# Fitting a minibinder to an ArsR/SmtB family regulator

Let's begin with a serine. It sits in a loop just ahead of a helix, offering a partner both its hydroxyl and its backbone for hydrogen bonding. It belongs to our target, a metalloregulator ArsR/SmtB family transcription factor from Spirosoma arboris.

Here is the target: MHTSRLKKSFDFQTSPRLMNPEEHQRIRAASLLKVLANPIRIQIIQLLVEEGRLNVSFIQSHLKISQALTSTYLIKMADHGLLSSSRKGKAIYYDLADPVLVDIIKLLFRLPSLY

And here is our starting minibinder, 84 residues long: QNSPEEAEEDYEEFMAEFKKITEEARELAKKVGDEKGFDDFYKAGKEKGEELRASGVSREERRAKFEDQLQAARELKEIYKAQQ

Every structure and every effect on binding here comes from computation, not experiment.

Our serine is target Ser66, and binder Glu75 hydrogen-bonds to it from helix 3. Along that same helix, Asp68 bonds to the backbone of target Gln67 and Ala68, Ala72 rests against target Ala68 and Leu69, and Ile79 meets target Pro39, Ile40 and Tyr73. Each trial mutates the best binder so far, which we'll call the current lead.

## Trial 1: p.Thr22Ser

The p.Thr22Ser variant's engagement with the target is predicted to intensify. We remove a methyl group in helix 1, but neither residue makes lasting contact with the target, so the contacts don't explain the gain. This becomes the current lead.

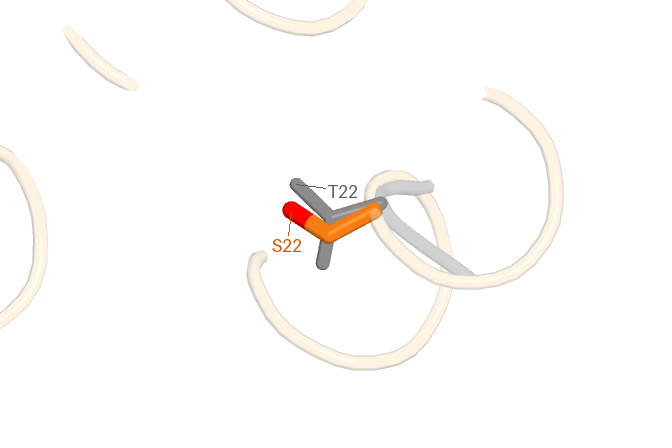
Here is p.Thr22Ser, old side chain gray and new one orange, with no target residue (blue in close-ups) near enough to draw. These views use one predicted model apiece and draw its polar contacts as dashes; only those that persist from model to model count as bonds in the text.

## Trial 2: p.Gly37Met, p.Gln69Leu, p.Glu75Lys, p.Gln83Asn

After these four mutations, the binder is expected to hold the target far more loosely than the current lead does. No reliable pose emerges. Lysine replaces the carboxylate that bonds to target Ser66, a plausible cause, though we can't separate it from the others. We keep none of them.

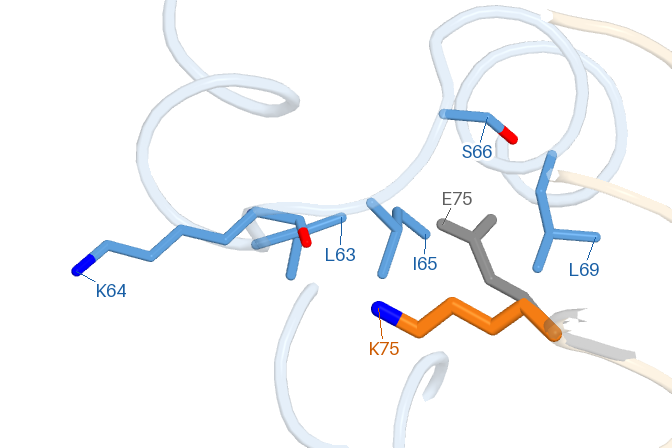
Here p.Glu75Lys is laid onto the earlier pose, beside target Ile65, Ser66 and Leu69.

## Trial 3: p.Glu60Ala, p.Ala64Lys, p.Asp68Glu, p.Gln69His

Introducing these helix 3 mutations will, by prediction, lower binding sharply, and the binder's placement becomes uncertain. Of the four original residues, only Asp68 is well engaged. A longer glutamate may misalign its bonds to the backbone of target Gln67 and Ala68, but that change isn't tested alone. The current lead stays.

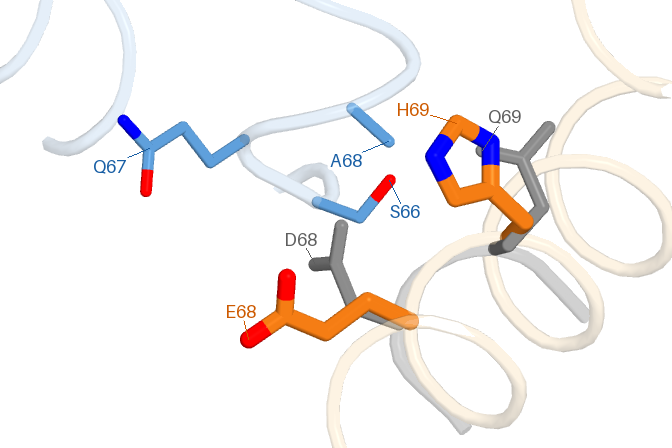
We see p.Asp68Glu and p.Gln69His with target Ser66, Gln67 and Ala68.

## Trial 4: p.Gly37Asp

Now p.Gly37Asp on the target: a predicted improvement. This helix 2 glycine only grazes target Lys76, whereas aspartate forms salt bridges with both target Arg41 and Lys76. Binder Asp40 gains a bridge to that lysine too. Negative charge seems to suit this basic patch, and we carry Asp37 forward.

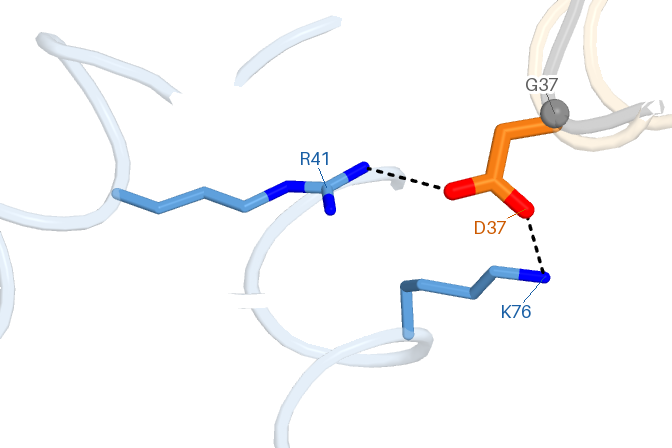
We see p.Gly37Asp with target Arg41 and Lys76.

## Trial 5: p.Lys77Val

Variant p.Lys77Val shows essentially no change in computed affinity. Neither side chain at this helix 3 position holds a target contact. Elsewhere, binder Phe41 settles against target Thr72, without evident benefit. The current lead is unchanged.

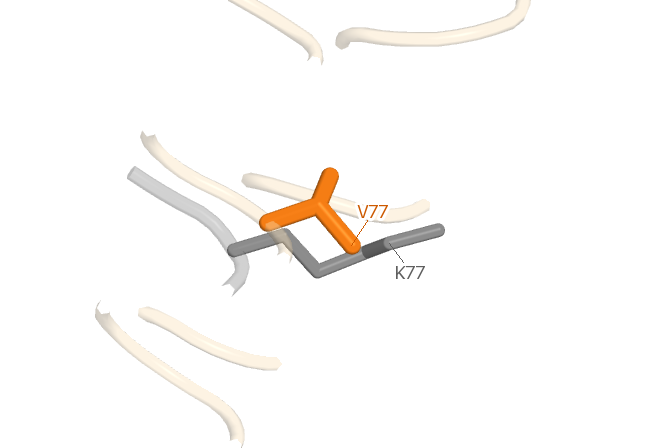
This is p.Lys77Val, with no target residue close enough to draw.

## Trial 6: p.Lys36Glu

The p.Lys36Glu variant binds the target worse, according to the prediction. We reverse a charge in helix 2, but neither residue touches the target consistently, so the contacts leave this unexplained. We keep Lys36.

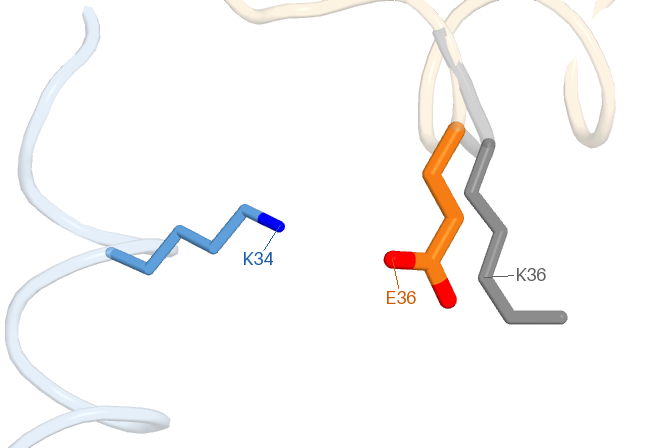
Here is p.Lys36Glu with target Lys34.

## Trial 7: p.Ala72Gly

The p.Ala72Gly variant's modelled engagement with the target fades. Alanine nestles against target Ala68 and Leu69, while glycine merely brushes target Ser66 and Leu69. Losing the methyl probably costs packing and may loosen helix 3. Binder Phe41 picks up target Thr72, apparently not enough to compensate, and the current lead stands.

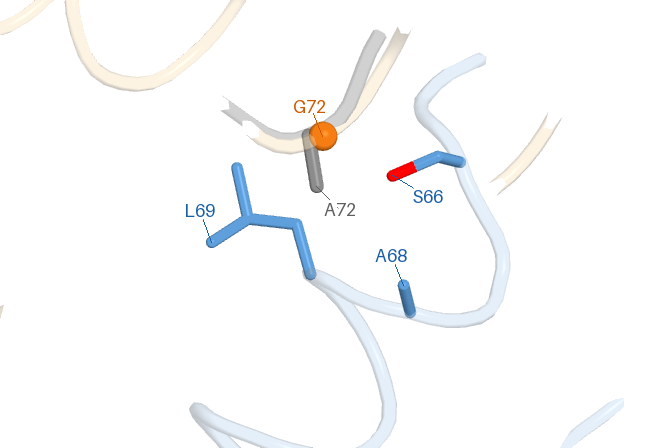
We see p.Ala72Gly with target Ser66, Ala68 and Leu69.

## Trial 8: p.Ala72Lys

After p.Ala72Lys, the binder's predicted hold is far looser than the current lead's, with no convincing pose. Alanine fits closely against target Ala68 and Leu69, so a long, charged side chain probably has no room. We drop it.

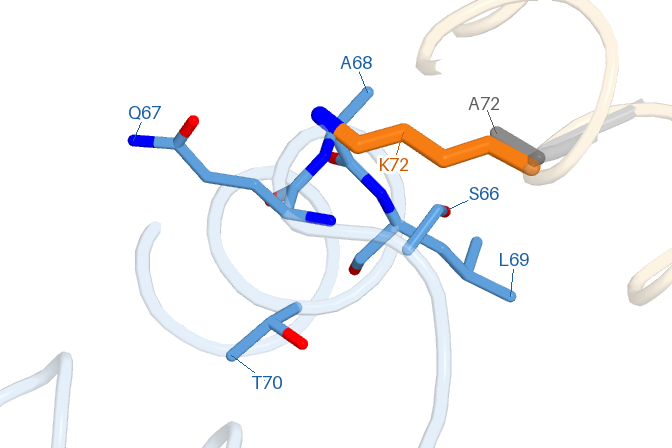
Here p.Ala72Lys is laid onto the earlier pose, beside target Ser66 through Thr70.

## Trial 9: p.Asp37Gly, p.Lys46Leu, p.Val57Ser, p.Ile79Val

Introducing this set is expected to lower binding greatly, and it gives no dependable pose. We remove the acid bridging target Arg41 and Lys76, and shorten the side chain lying on target Pro39, Ile40 and Tyr73. Either could matter, as could the changes at binder positions 46 and 57, which lack stable target contacts. We keep none.

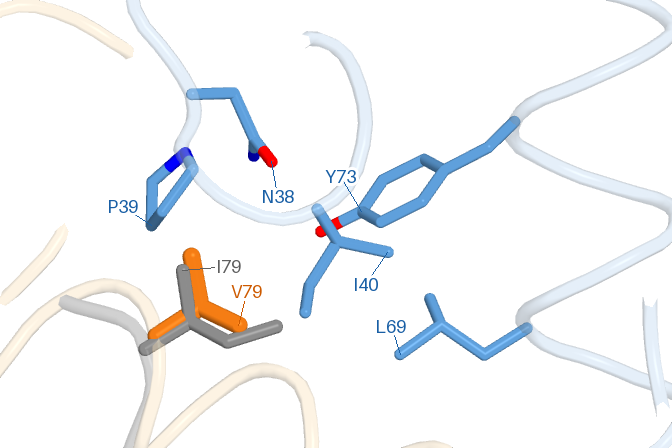
Here p.Ile79Val is laid onto the earlier pose, near target Pro39, Ile40 and Tyr73.

## Trial 10: p.Glu75Ala

Now p.Glu75Ala on the target: a severe predicted impairment. Glutamate leans on target Ile65 and bonds to both the backbone and side chain of target Ser66. Alanine's methyl can't make those bonds, and the binder has no clear placement. This single mutation suggests that the acid is an anchor, and Glu75 stays.

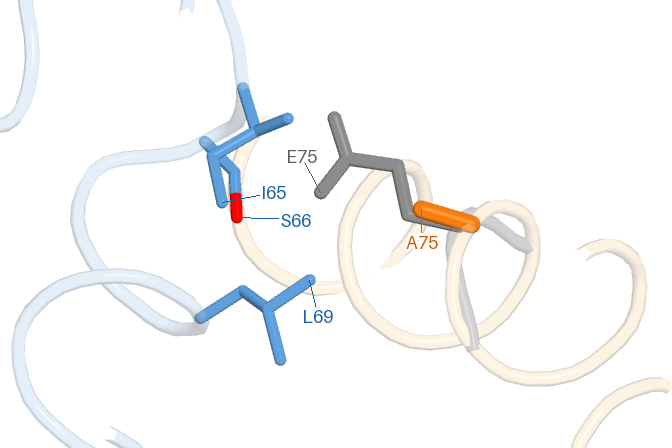
We see p.Glu75Ala with target Ile65, Ser66 and Leu69.

## Trial 11: p.Asp37Tyr, p.Leu76Met, p.Ile79His, p.Gln83Val

This variant shows a large loss in computed affinity, and its pose is unresolved. It removes binder Asp37's charge, alters binder Leu76 against target Leu69 and Tyr73, and puts a polar ring at the hydrophobic position 79. Valine also lacks the amide binder Gln83 offers the backbone of target Ala37. We can't apportion blame, and the current lead stays.

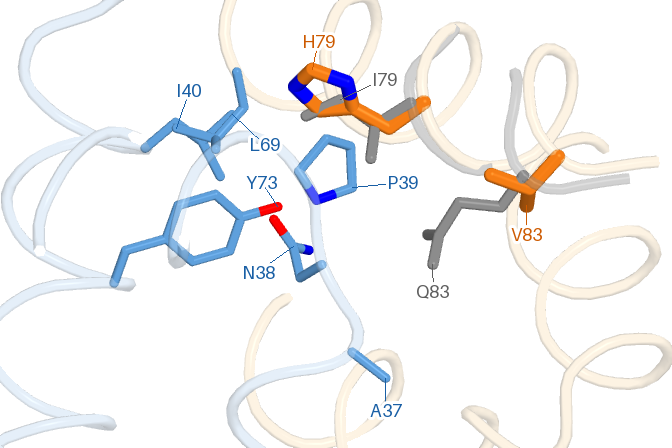
Here p.Ile79His and p.Gln83Val are laid onto the earlier pose, near target Ala37, Pro39, Ile40 and Tyr73.

## Trial 12: p.Asp40Tyr, p.Gln69Asn, p.Glu75Val, p.Leu76Tyr

This variant is predicted to bind far worse, with no trustworthy pose. Acids facing target Lys76 and Ser66 disappear, and bulky rings arrive. Given trial 10, losing binder Glu75 might suffice, though the others may contribute. We discard the set.

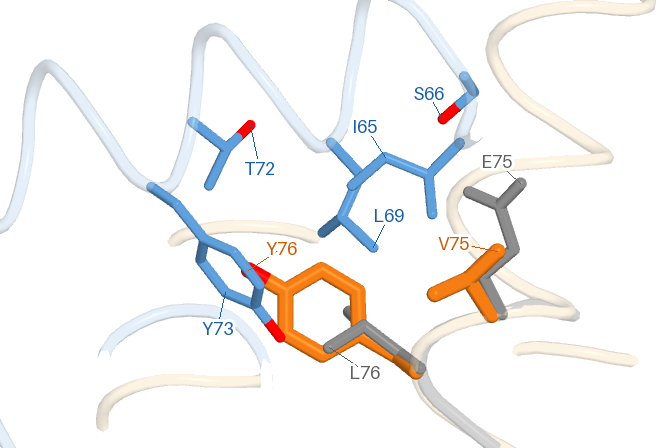
Here p.Glu75Val and p.Leu76Tyr are laid onto the earlier pose, near target Ile65, Ser66, Leu69 and Tyr73.

## Trial 13: p.Asp37Glu

The p.Asp37Glu variant's modelled engagement remains about steady. Glutamate keeps the salt bridge to target Arg41 and still touches target Lys76, although that lysine loses its bridges to binder positions 37 and 40. Either acid apparently serves here. We retain Asp37.

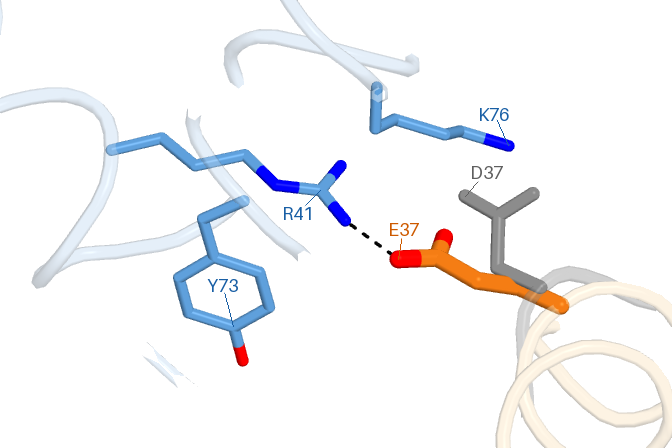
We see p.Asp37Glu with target Arg41, Tyr73 and Lys76.

## Trial 14: p.Glu75Phe

After p.Glu75Phe, the binder is expected to hold on far more loosely than the current lead, and it can't be placed reliably. Phenylalanine could offer target Ile65 a hydrophobic surface, but it can't reproduce glutamate's bonds to target Ser66. Bulk seems no substitute, so we leave it behind.

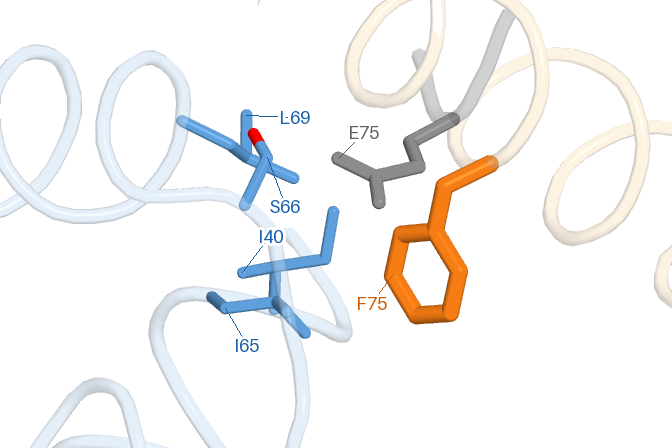
We see p.Glu75Phe with target Ile40, Ile65, Ser66 and Leu69.

## Trial 15: p.Asp39Glu, p.Phe41Ile, p.Ala72Gly, p.Glu75Asp

Introducing these four will, by prediction, raise binding. Binder Ile41 presses against target Thr72 and Tyr73, where phenylalanine only skims the threonine. Binder Gly72 makes a backbone hydrogen bond to target Ser66, and binder Asp75 keeps target Ile65 and the serine's backbone, though not its hydroxyl. Binder position 39 remains unengaged.

Some contacts go: binder Asp68's packing with target Ser66, binder Leu76's with target Tyr73, and binder Gln83's bond to target Ala37.

Remember that glycine alone is unfavorable in trial 7. Perhaps, paired with a shorter acid, it lets helix 3 approach the loop more closely, but no one mutation can take the credit. All four enter the current lead.

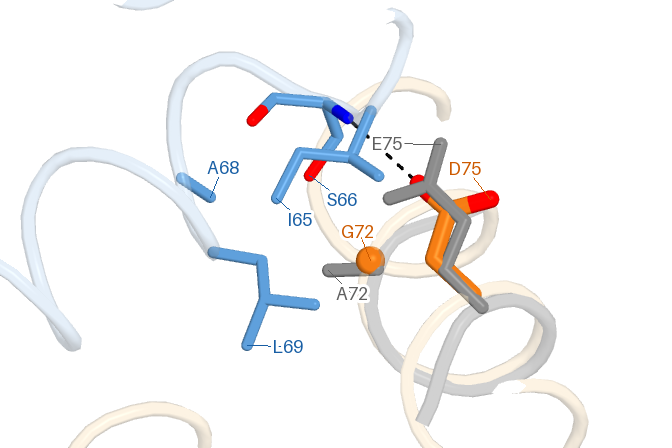
We see p.Glu75Asp and p.Ala72Gly with target Ile65, Ser66, Ala68 and Leu69.

## Trial 16: p.Glu61Thr

Now p.Glu61Thr on the target: a predicted wash. This helix 3 position has no persistent target contact before or after, which fits that result. We keep Glu61.

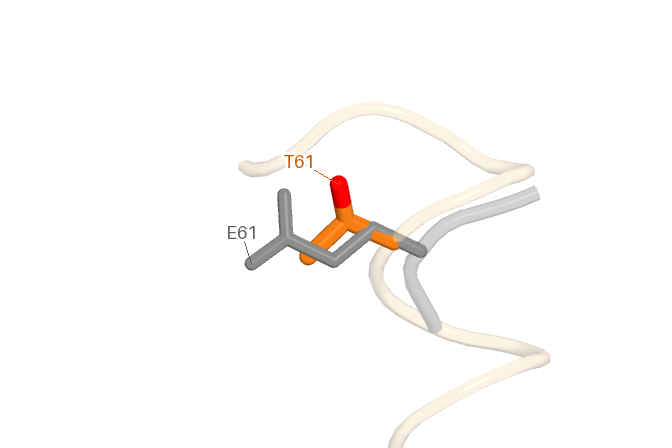
This is p.Glu61Thr, with no target residue close enough to draw.

## Trial 17: p.Asp37Ser, p.Asp40Ser, p.Leu76Met, p.Ile79Arg

This variant shows a steep loss in computed affinity and has no credible pose. The serines remove the acids paired with target Arg41 and Lys76, while arginine brings charge to the hydrophobic patch around target Ile40. Both changes plausibly hurt, but we can't disentangle the four mutations. The current lead stays.

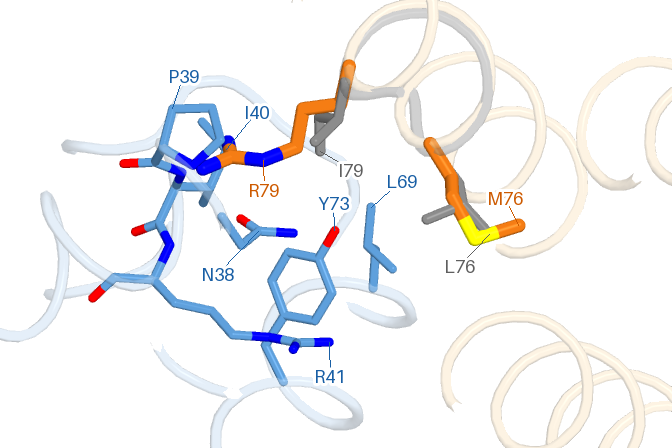
Here p.Ile79Arg and p.Leu76Met are laid onto the earlier pose, near target Pro39, Ile40, Leu69 and Tyr73.

## Trial 18: p.Lys77Val

Made on the current lead, the p.Lys77Val variant is predicted to bind better. Position 77 still has no lasting target contact, and binder Ile41 and Ile79 both lose their packing with target Tyr73, so the contacts don't account for it. Compare trial 5: a mutation's effect can depend on its background. We carry Val77 forward.

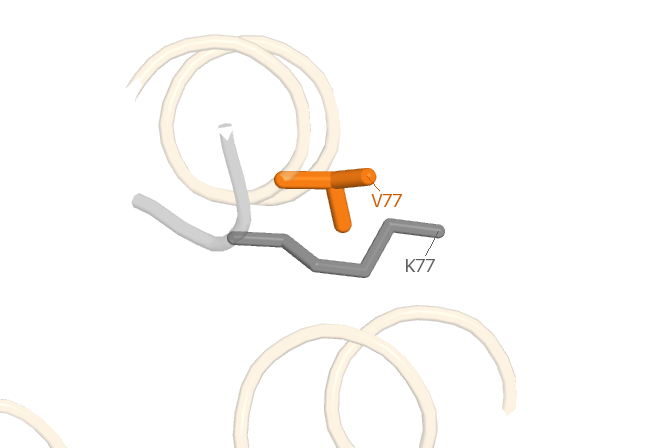
This is p.Lys77Val, with no target residue within drawing distance.

## Trial 19: p.Asp34Glu

The p.Asp34Glu variant's engagement is expected to remain about steady. Either acid at this helix 2 position just brushes target Ala37 and Asn38. Binder Ile41 gains contact with target Leu69 and Tyr73, to no clear advantage, and we keep Asp34.

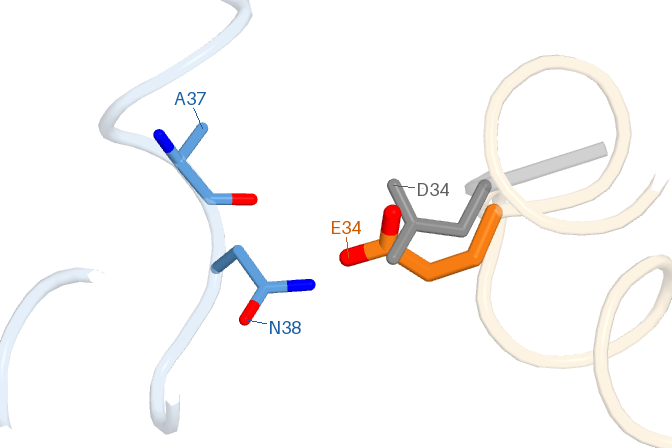
We see p.Asp34Glu with target Ala37 and Asn38.

## What this target wants

Our best design overall comes from trial 18: QNSPEEAEEDYEEFMAEFKKISEEARELAKKVGDEKDFEDIYKAGKEKGEELRASGVSREERRAKFEDQLQGARDLVEIYKAQQ

It carries p.Thr22Ser, p.Gly37Asp, p.Asp39Glu, p.Phe41Ile, p.Ala72Gly, p.Glu75Asp and p.Lys77Val. Its predicted binding is far better than the starting design's, and its interface is confidently modelled.

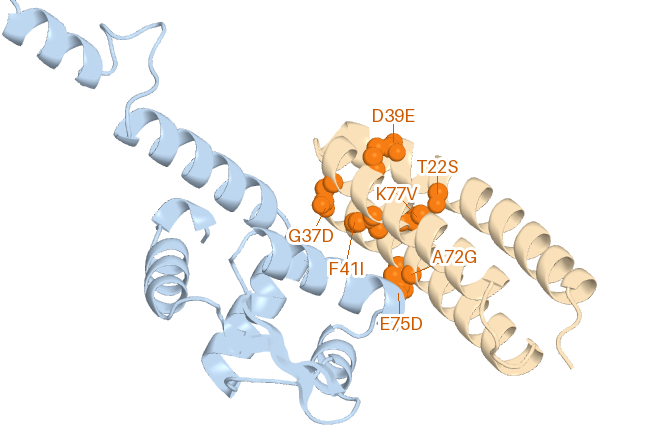
Here is the whole final complex, target pale blue and binder pale orange, with side chains that differ from the start as orange spheres.

So what do the predictions favor? Around our serine, they favor an acid at binder position 75 and a small residue at 72: glutamate with alanine, or aspartate with glycine in the final combination. Binder Asp68 bonds to the neighboring target backbone, and binder Gln71 rests against the serine itself.

On helix 2, they favor an acid at 37 facing target Arg41 and Lys76, supported by binder Asp40. Packing completes the interface, with binder Ile41 on target Thr72, binder Ile79 on target Ile40 and binder Gln83 on target Pro39, though none of those three is tested alone.

The predictions disfavor alanine or phenylalanine at binder position 75, lysine at 72 and glutamate at 36. With less certainty, because the mutations come in groups, they also argue against putting polar or charged residues at 79, or stripping the acids from 37 and 40.